# Designing a minibinder against a HEPN domain protein

The target is a HEPN domain-containing protein from Hyphomicrobiales.

Target sequence: MTEGKYPGELASPEQIYELAEEYRRAATELLKLGRSGKPLTRAPFRLCAIHAIELYLTALLLRRGHNPNQLRKMQHDLSARTEHTLAAGLLLRAKTAKHLQSLSQNREYLVTRYGPEMAATASHITRLTATLEEVAVKVTVLIGLPPKAPAGPVAGGAAQGRDSAASLSAATANSTT

Starting binder sequence: QSRRSDDDDEVDEAIVDAIVEIIEAETAGASGDDRDDAREEMLDEIADQFEDDDPEIVRRLRRRFAQ

Computed backbone of the complex, before any changes:
């Protein structure tokens, strides 16, 4: 019936986070392969770093209750993922948030994979490194926290199993989106 | 700067560690005074990138290369 076997559809937040950690580790090793004056030698680092960022943001959104279909509809739009993670409580430095938006606006993911003639439009390697490290550290902290529960353990959406179950937090956040 | 100190310290250290690796990799083809000059040029360029919004990163980077 349904084609519910899209890769990642059944992954837990922890599995996606662990995958992000592997891409961050790979990105760190790929920095060592860069050679001065040869900007294309940084392209593998950029590919892995941008993908690690996407996976960290995805893991956080899954941890905060977004479903895989919502995340799939964002595709590789880092601006959209960034907006949702900010709403979910990720506190980014201004330059980091701006950089994530520029990665999407400039399509740096595509430039890195397919557009070597546009290499001069890629962000500074140190800015990309700073964004990756900030996202990684901050997501690591947030993903280790329990998901937000409603005001009572019995009334929580996790206990009721439906979105409407969260209404038992009615005293404080029931009307909030 | 107690407002952001705990998470910010860990973030700053992670960023600085990674940037130090970039600087060391980019300058590995030089030695002696030429390498010191190359490091200082990179630090100045990176300081221009970060100083307005991330002055603690610049301070930590310069401390790592203080000589």
């Amino acid at each position: 019936m349904t084609e519910g076997k899209y890769p990642g559809e059944l992954a837990s937040p922890e599995q996606i986070y662990e995958l992000a950690e592997e891409y961050r580790r790979a990105a760190t090793e790929l920095l060592k392969l860069g050679r001065s004056g040869k900007p294309l030698t940084r392209a593998p680092f950029r590919l892995c770093a941008i993908h690690a960022i996407e996976l960290y943001l995805t893991a956080l959104l899954l941890r905060r209750g977004h479903n895989p279909n919502q995340l799939r509809k964002m595709q590789h739009d880092l601006s959209a993922r960034t907006e949702h993670t900010l709403a979910a409580g990720l506190l980014l430095r201004a330059k980091t948030a701006k950089h994530l938006q520029s990665l999407s606006q400039n399509r740096e993911y595509l430039v890195t994979r397919y557009g070597p003639e546009m290499a001069a439009t890629a962000s500074h390697i140190t800015r990309l490194t700073a964004t990756l490290e900030e996202v990684a550290v901050k997501v690591t902290v947030l993903i280790g926290l329990p998901p937000k529960a409603p005001a009572g353990p019995v009334a929580g959406g996790a206990a009721q199993g439906r979105d409407s179950a969260a209404s038992l937090s009615a005293a404080t956040a029931n009307s909030t989106t | 700067q107690s407002r952001r100190s705990d998470d910010d310290d860990e973030v700053d250290e992670a960023i600085v560690d990674a940037i130090v690796e970039i600087i060391e990799a980019e300058t590995a083809g030089a030695s002696g005074d030429d390498r010191d000059d190359a490091r200082e040029e990179m630090l100045d360029e990176i300081a221009d990138q970060f100083e307005d919004d991330d002055p603690e990163i610049v301070r930590r980077l310069r401390r790592r290369f203080a000589q």

All structures and binding effects described here are predicted by computation, not measured.

## I15→V, E26→K and D54→E

Problem: Is the starting binder, the first parent, improved by I15→V, E26→K and D54→E?

Solution: It appears not; predicted binding worsens sharply, and no reliable binding position emerges. In the parent, I15 rests on target A130, E26 forms a salt bridge with target R42, and D54 pairs with target R93 and R127. Lysine at 26 would turn an attraction into a repulsion, a plausible cause, though the other replacements may contribute.

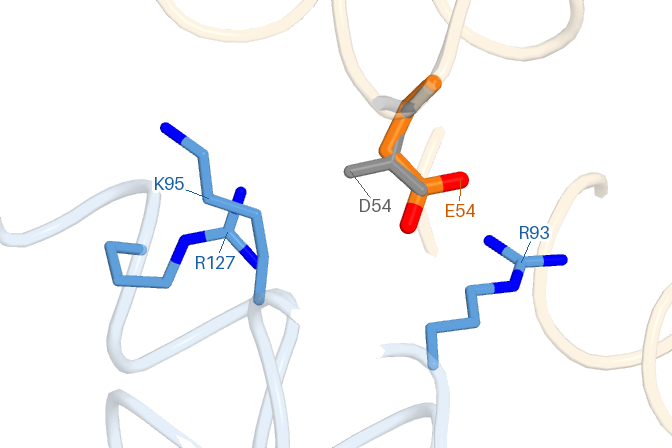
D54→E, overlaid on the parent's pose near target R93, K95 and R127, with the old side chain gray, the new one orange and target residues blue. Each close-up shows one of several predicted models, with close polar atoms joined by dashes; the discussion ignores those that don't recur across predictions.

## V11→Y, E21→W and I46→N

Problem: Determine whether the variant with V11→Y, E21→W and I46→N retains, exceeds or falls short of the parent's binding.

Solution: It is predicted to fall far short, and its placement is uncertain. The parent's V11 sits among target R93, E134, V137 and K138, I46 lies against target T126, and E21 only grazes target T28. Tyrosine may crowd the valine's site, while asparagine gives up nonpolar surface.

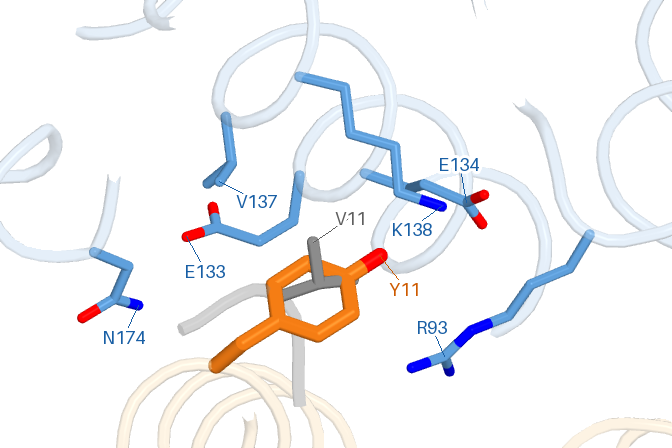
V11→Y with target R93, E134, V137 and K138.

## D7→N and I15→L

Problem: Do D7→N and I15→L leave the binder's affinity intact?

Solution: No, predicted affinity drops steeply, leaving no dependable model of the complex. The parent's D7 just brushes target V141, and I15 meets target A130. One replacement removes a charge and the other shifts a side-chain branch; the contacts do not explain so large a loss.

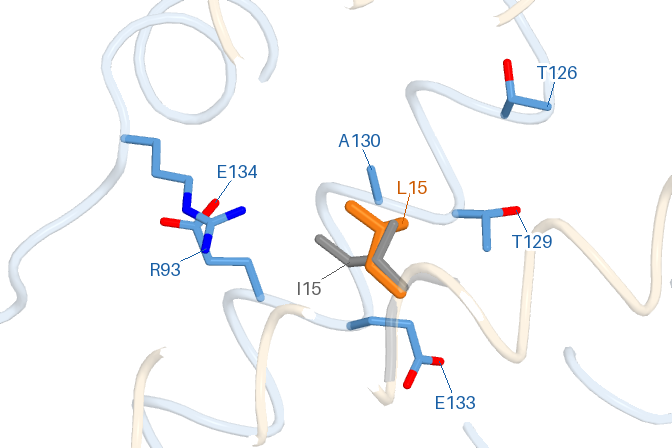
I15→L, overlaid on the parent's pose near target T126, A130 and E134.

## D7→E, I15→T and I22→V

Problem: Is binding up, down or flat after D7→E, I15→T and I22→V?

Solution: Up, in the prediction, and this variant becomes the parent. The longer E7 reaches target K138, where a negative charge should be welcome. Binder T15 still meets target A130, and V22 keeps target L31, I125 and T129 but lets go of T126. Elsewhere, binder D8 gains a backbone hydrogen bond to target R93, while D54 loses its salt bridge with target R127. No single replacement can be credited.

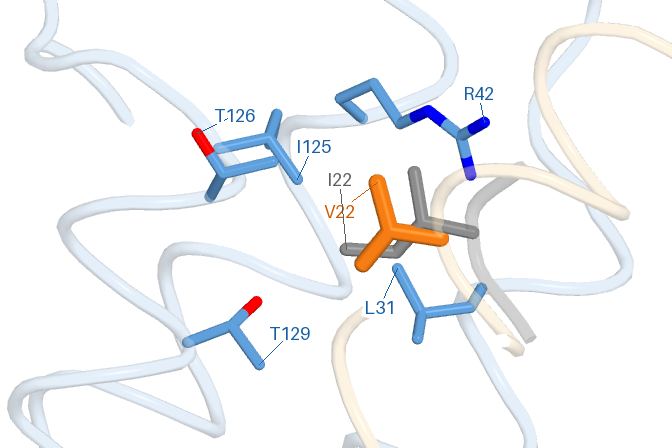
I22→V with target L31, I125, T126 and T129.

## E10→D, A14→P and A25→K

Problem: Is the binder improved by E10→D, A14→P and A25→K?

Solution: It appears not; modelled binding is much worse, with no clear docking position. The parent's E10 lies on target V137, while A14 and A25 make only glancing contacts, including target E133 and R42 respectively. Proline lacks the backbone hydrogen that a helix needs and probably disrupts the binder's first helix. Lysine near target R42 may add repulsion.

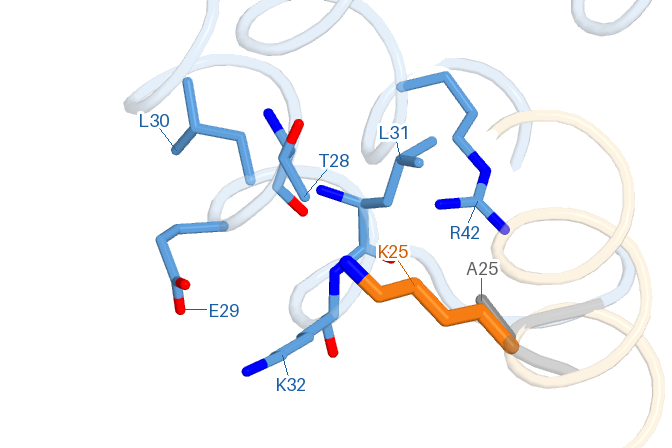
A25→K, overlaid on the parent's pose near target L31, K32 and R42.

## V11→M and Q49→R

Problem: Determine whether the variant with V11→M and Q49→R retains, exceeds or falls short of the parent's binding.

Solution: It falls far short in the prediction, and docks differently. Binder M11 keeps none of the valine's packing. The parent's Q49 touches target H124 and hydrogen-bonds to target T126 and, through backbone, K95; R49 instead bonds to the backbone of target T140. A positive charge may be unwelcome near target K95 and R127, though methionine could also drive the shift.

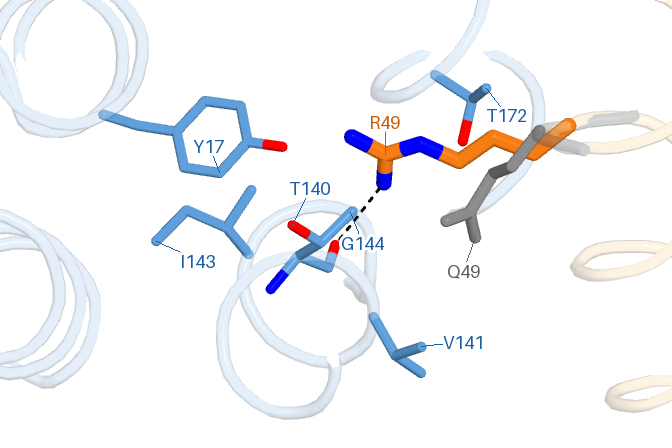
Q49→R, with the parent overlaid on the new pose near target T140, V141 and I143.

## V11→W, Q49→H and D53→Y

Problem: Do V11→W, Q49→H and D53→Y leave affinity intact?

Solution: No, computed affinity drops heavily, and the binder cannot be placed reliably. Tryptophan is probably too large for the site V11 fills, consistent with the tyrosine and methionine variants. Histidine may also miss Q49's hydrogen bond to target T126, and replacing D53 removes an acid beside target K95.

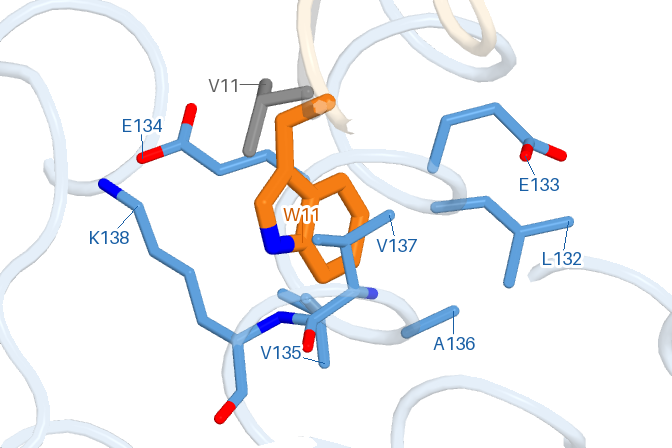
V11→W, overlaid on the parent's pose near target E134, V137 and K138.

## A14→S and Q49→E

Problem: Is binding up, down or flat after A14→S and Q49→E?

Solution: About flat, as predicted here, so the parent stays. Where binder A14 only skims the surface, S14 hydrogen-bonds to target R24 and E133. Binder E49 keeps the backbone bond to target K95 and trades target H124 and T126 for a salt bridge with R127. The new polar contacts may merely offset the lost ones and the cost of shedding water.

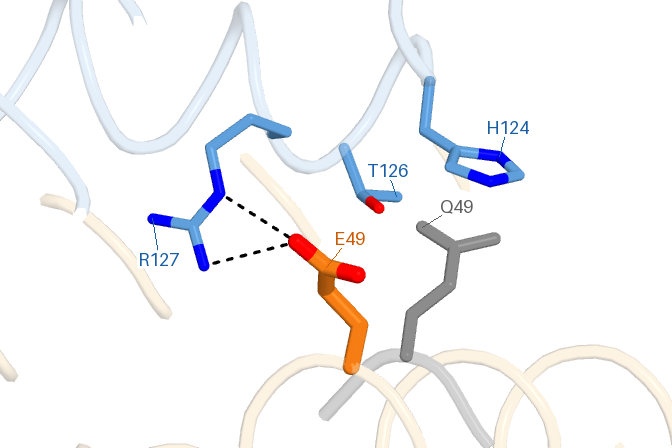
Q49→E with target H124, T126 and R127.

## E10→F, E26→H and Q49→W

Problem: Is the binder improved by E10→F, E26→H and Q49→W?

Solution: It appears not; predicted binding is far weaker, and no trustworthy pose results. Rings replace three flexible polar side chains: E10 against target V137, E26 paired with target R42, and Q49 bonded to target T126. Lost polar interactions, added bulk or both could be responsible.

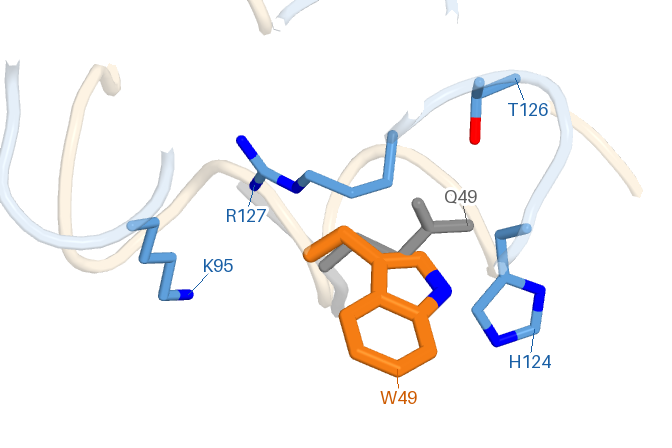
Q49→W, overlaid on the parent's pose near target K95, H124, T126 and R127.

## A14→I, A18→D and Q49→E

Problem: Determine whether the variant with A14→I, A18→D and Q49→E retains, exceeds or falls short of the parent's binding.

Solution: Its computed binding falls far short, with the pose unresolved. Q49→E is tolerated alongside A14→S, so suspicion rests on the other two replacements. Both binder alanines lie by target E133, where isoleucine may be too bulky and aspartate would face a like charge.

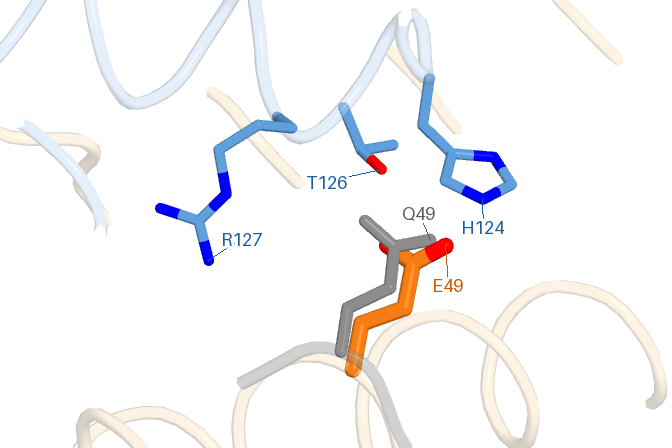
Q49→E, overlaid on the parent's pose near target H124, T126 and R127.

## D12→E and F50→Y

Problem: Do D12→E and F50→Y leave affinity intact?

Solution: No, expected affinity drops greatly, and the bound arrangement is uncertain. The parent's D12 forms a salt bridge with target R93, and F50 nestles against target T126, R127 and A130. The replacements add only a methylene and a hydroxyl, suggesting that at least one site demands a precise fit.

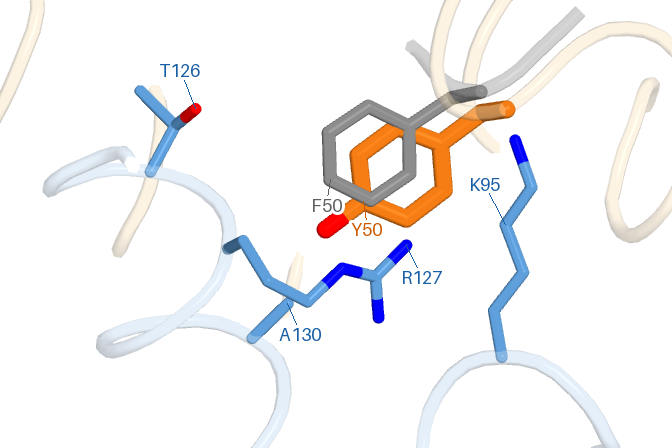
F50→Y with target K95, T126, R127 and A130.

## E7→D and D8→H

Problem: Is binding up, down or flat after E7→D and D8→H?

Solution: Down, by a wide predicted margin. The shorter D7 loses target K138. Binder H8 only grazes target R93, where D8 makes both a salt bridge and a backbone hydrogen bond. Binder V11 also slips off that arginine. New contacts from binder Q49 to target R127 and binder D54 to target R93 apparently do not compensate.

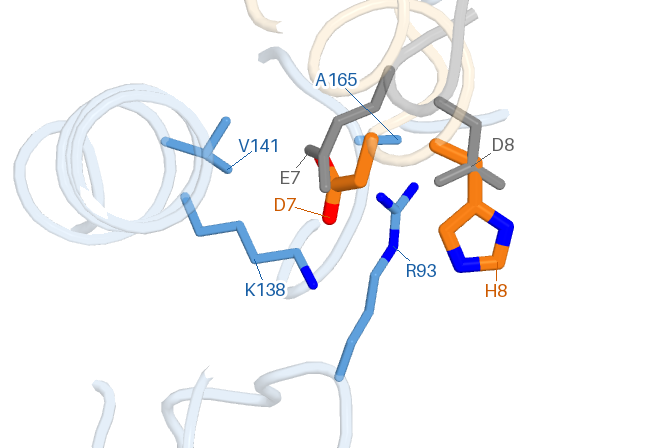
D8→H and E7→D with target R93, K138 and V141.

## D12→G and Q49→K

Problem: Is the binder improved by D12→G and Q49→K?

Solution: It appears not; modelled binding worsens greatly, and the binder settles into another pose. G12 loses the salt bridge with target R93, and glycine may also loosen the helix. K49 leaves the glutamine's partners for target T140. This echoes the Q49→R variant and suggests that positive charge suits position 49 poorly, although neither variant isolates it.

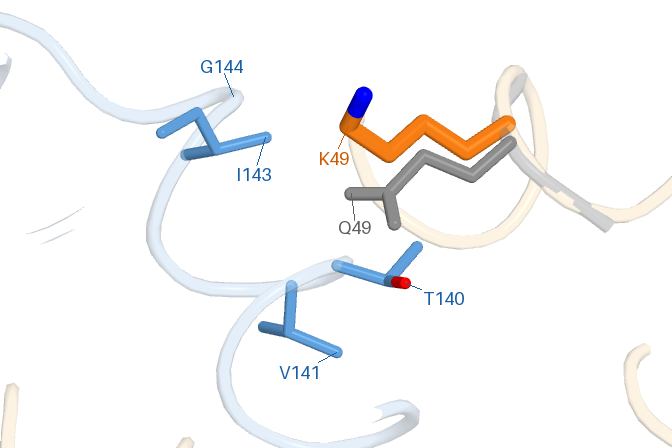
Q49→K, with the parent overlaid on the new pose near target T140, V141 and I143.

## S2→P and E21→I

Problem: Determine whether the variant with S2→P and E21→I retains, exceeds or falls short of the parent's binding.

Solution: It is predicted to exceed it, and becomes the parent. Whereas binder E21 scarcely reaches target L31, I21 packs against both L31 and K32, whose hydrocarbon portions suit a nonpolar partner. Binder A14 and A25 now rest on target E133 and K32 respectively, while V22 loses target T129. Position 2 has no lasting target contact before or after, so isoleucine is the likelier contributor, but an effect of proline cannot be excluded.

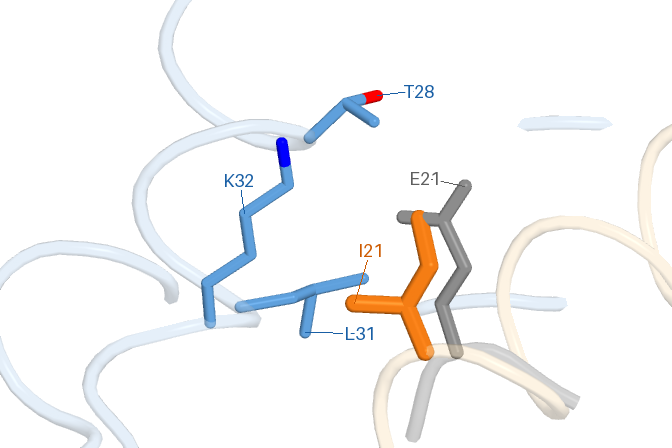
E21→I with target T28, L31 and K32.

## A14→S, A30→L and F50→H

Problem: Do A14→S, A30→L and F50→H leave affinity intact?

Solution: No, predicted affinity drops sharply, and no convincing complex forms. Serine at 14, beside target E133, is tolerated in an earlier variant, and binder A30 lies in a loop without steady target contact. That points tentatively to histidine, whose smaller, polar ring may not reproduce F50's packing against target T126, R127 and A130.

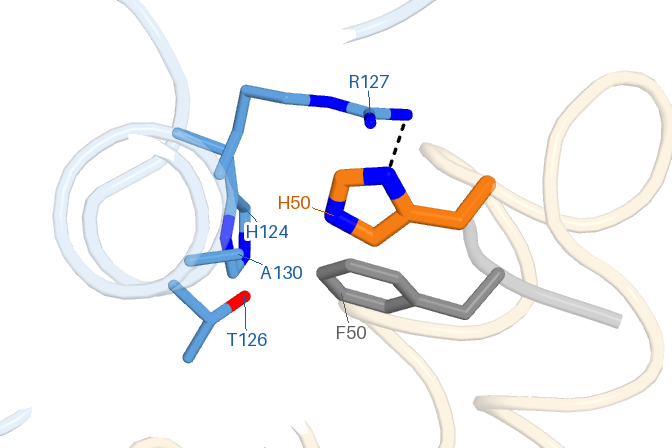
F50→H with target H124, T126, R127 and A130.

## A25→S and D53→E

Problem: Is binding up, down or flat after A25→S and D53→E?

Solution: Roughly flat in the prediction, so neither replacement is kept. Binder S25 stays against target K32 and adds a hydrogen bond to target R42. E53 loses the aspartate's salt bridge with target K95, but touches target R93, A94 and K95 and bonds to the backbone of the last two. Binder D52 takes up a bridge with that lysine, so the interactions seem rearranged with little net gain.

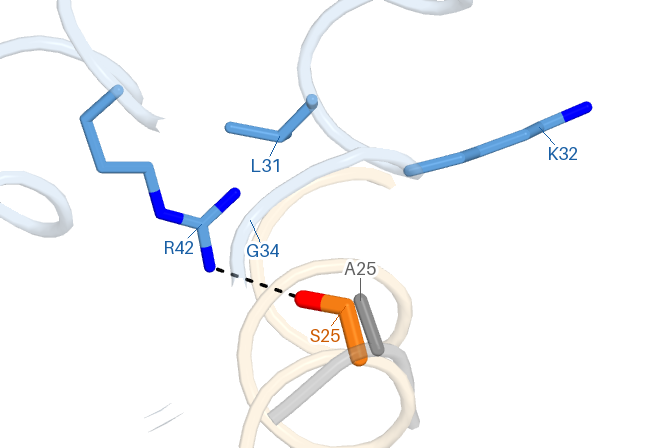
A25→S with target L31, K32, G34 and R42.

## The resulting design and what the target favors

The best design carries S2→P, D7→E, I15→T, E21→I and I22→V. It is predicted to bind far better than the starting binder, with a confidently modelled interface.

Final binder sequence: QPRRSDEDDEVDEATVDAIVIVIEAETAGASGDDRDDAREEMLDEIADQFEDDDPEIVRRLRRRFAQ

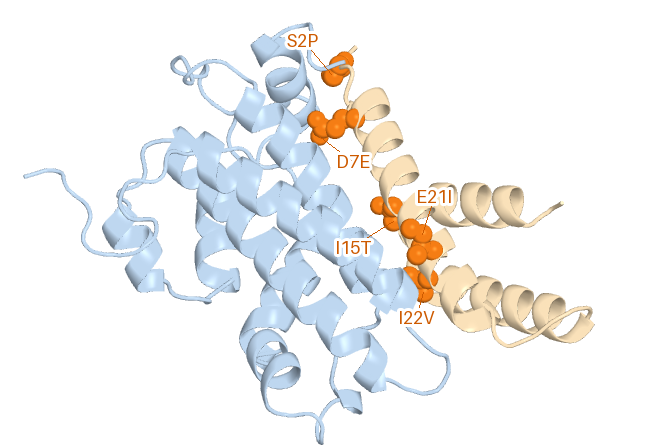
The whole final complex, with the target pale blue, the binder pale orange and side chains that differ from the start as orange spheres.

Because every variant combines replacements, preferences at single positions are inferences. The predictions favor acidic binder residues facing the target's positive charges: D8, D12 and D54 at target R93, E7 at target K138, E26 at target R42, and D53 at target K95.

They also favor closely fitted packing. On the first helix, that means a compact valine at 11, small residues at 14 and 18, threonine at 15 against target A130, and nonpolar I21 and V22 against target L31. Binder I19, I46 and F50 gather around target T126, with phenylalanine the preferred ring at 50. Position 49 accommodates glutamine, or glutamate when paired with S14.

The predictions disfavor bulk at 11, positive charges or rings at 26 and 49, proline or glycine within the first helix, and removal of the acids around target R93. Extra hydrogen bonds do not necessarily improve predicted binding, and even conservative replacements can upset the modelled fit.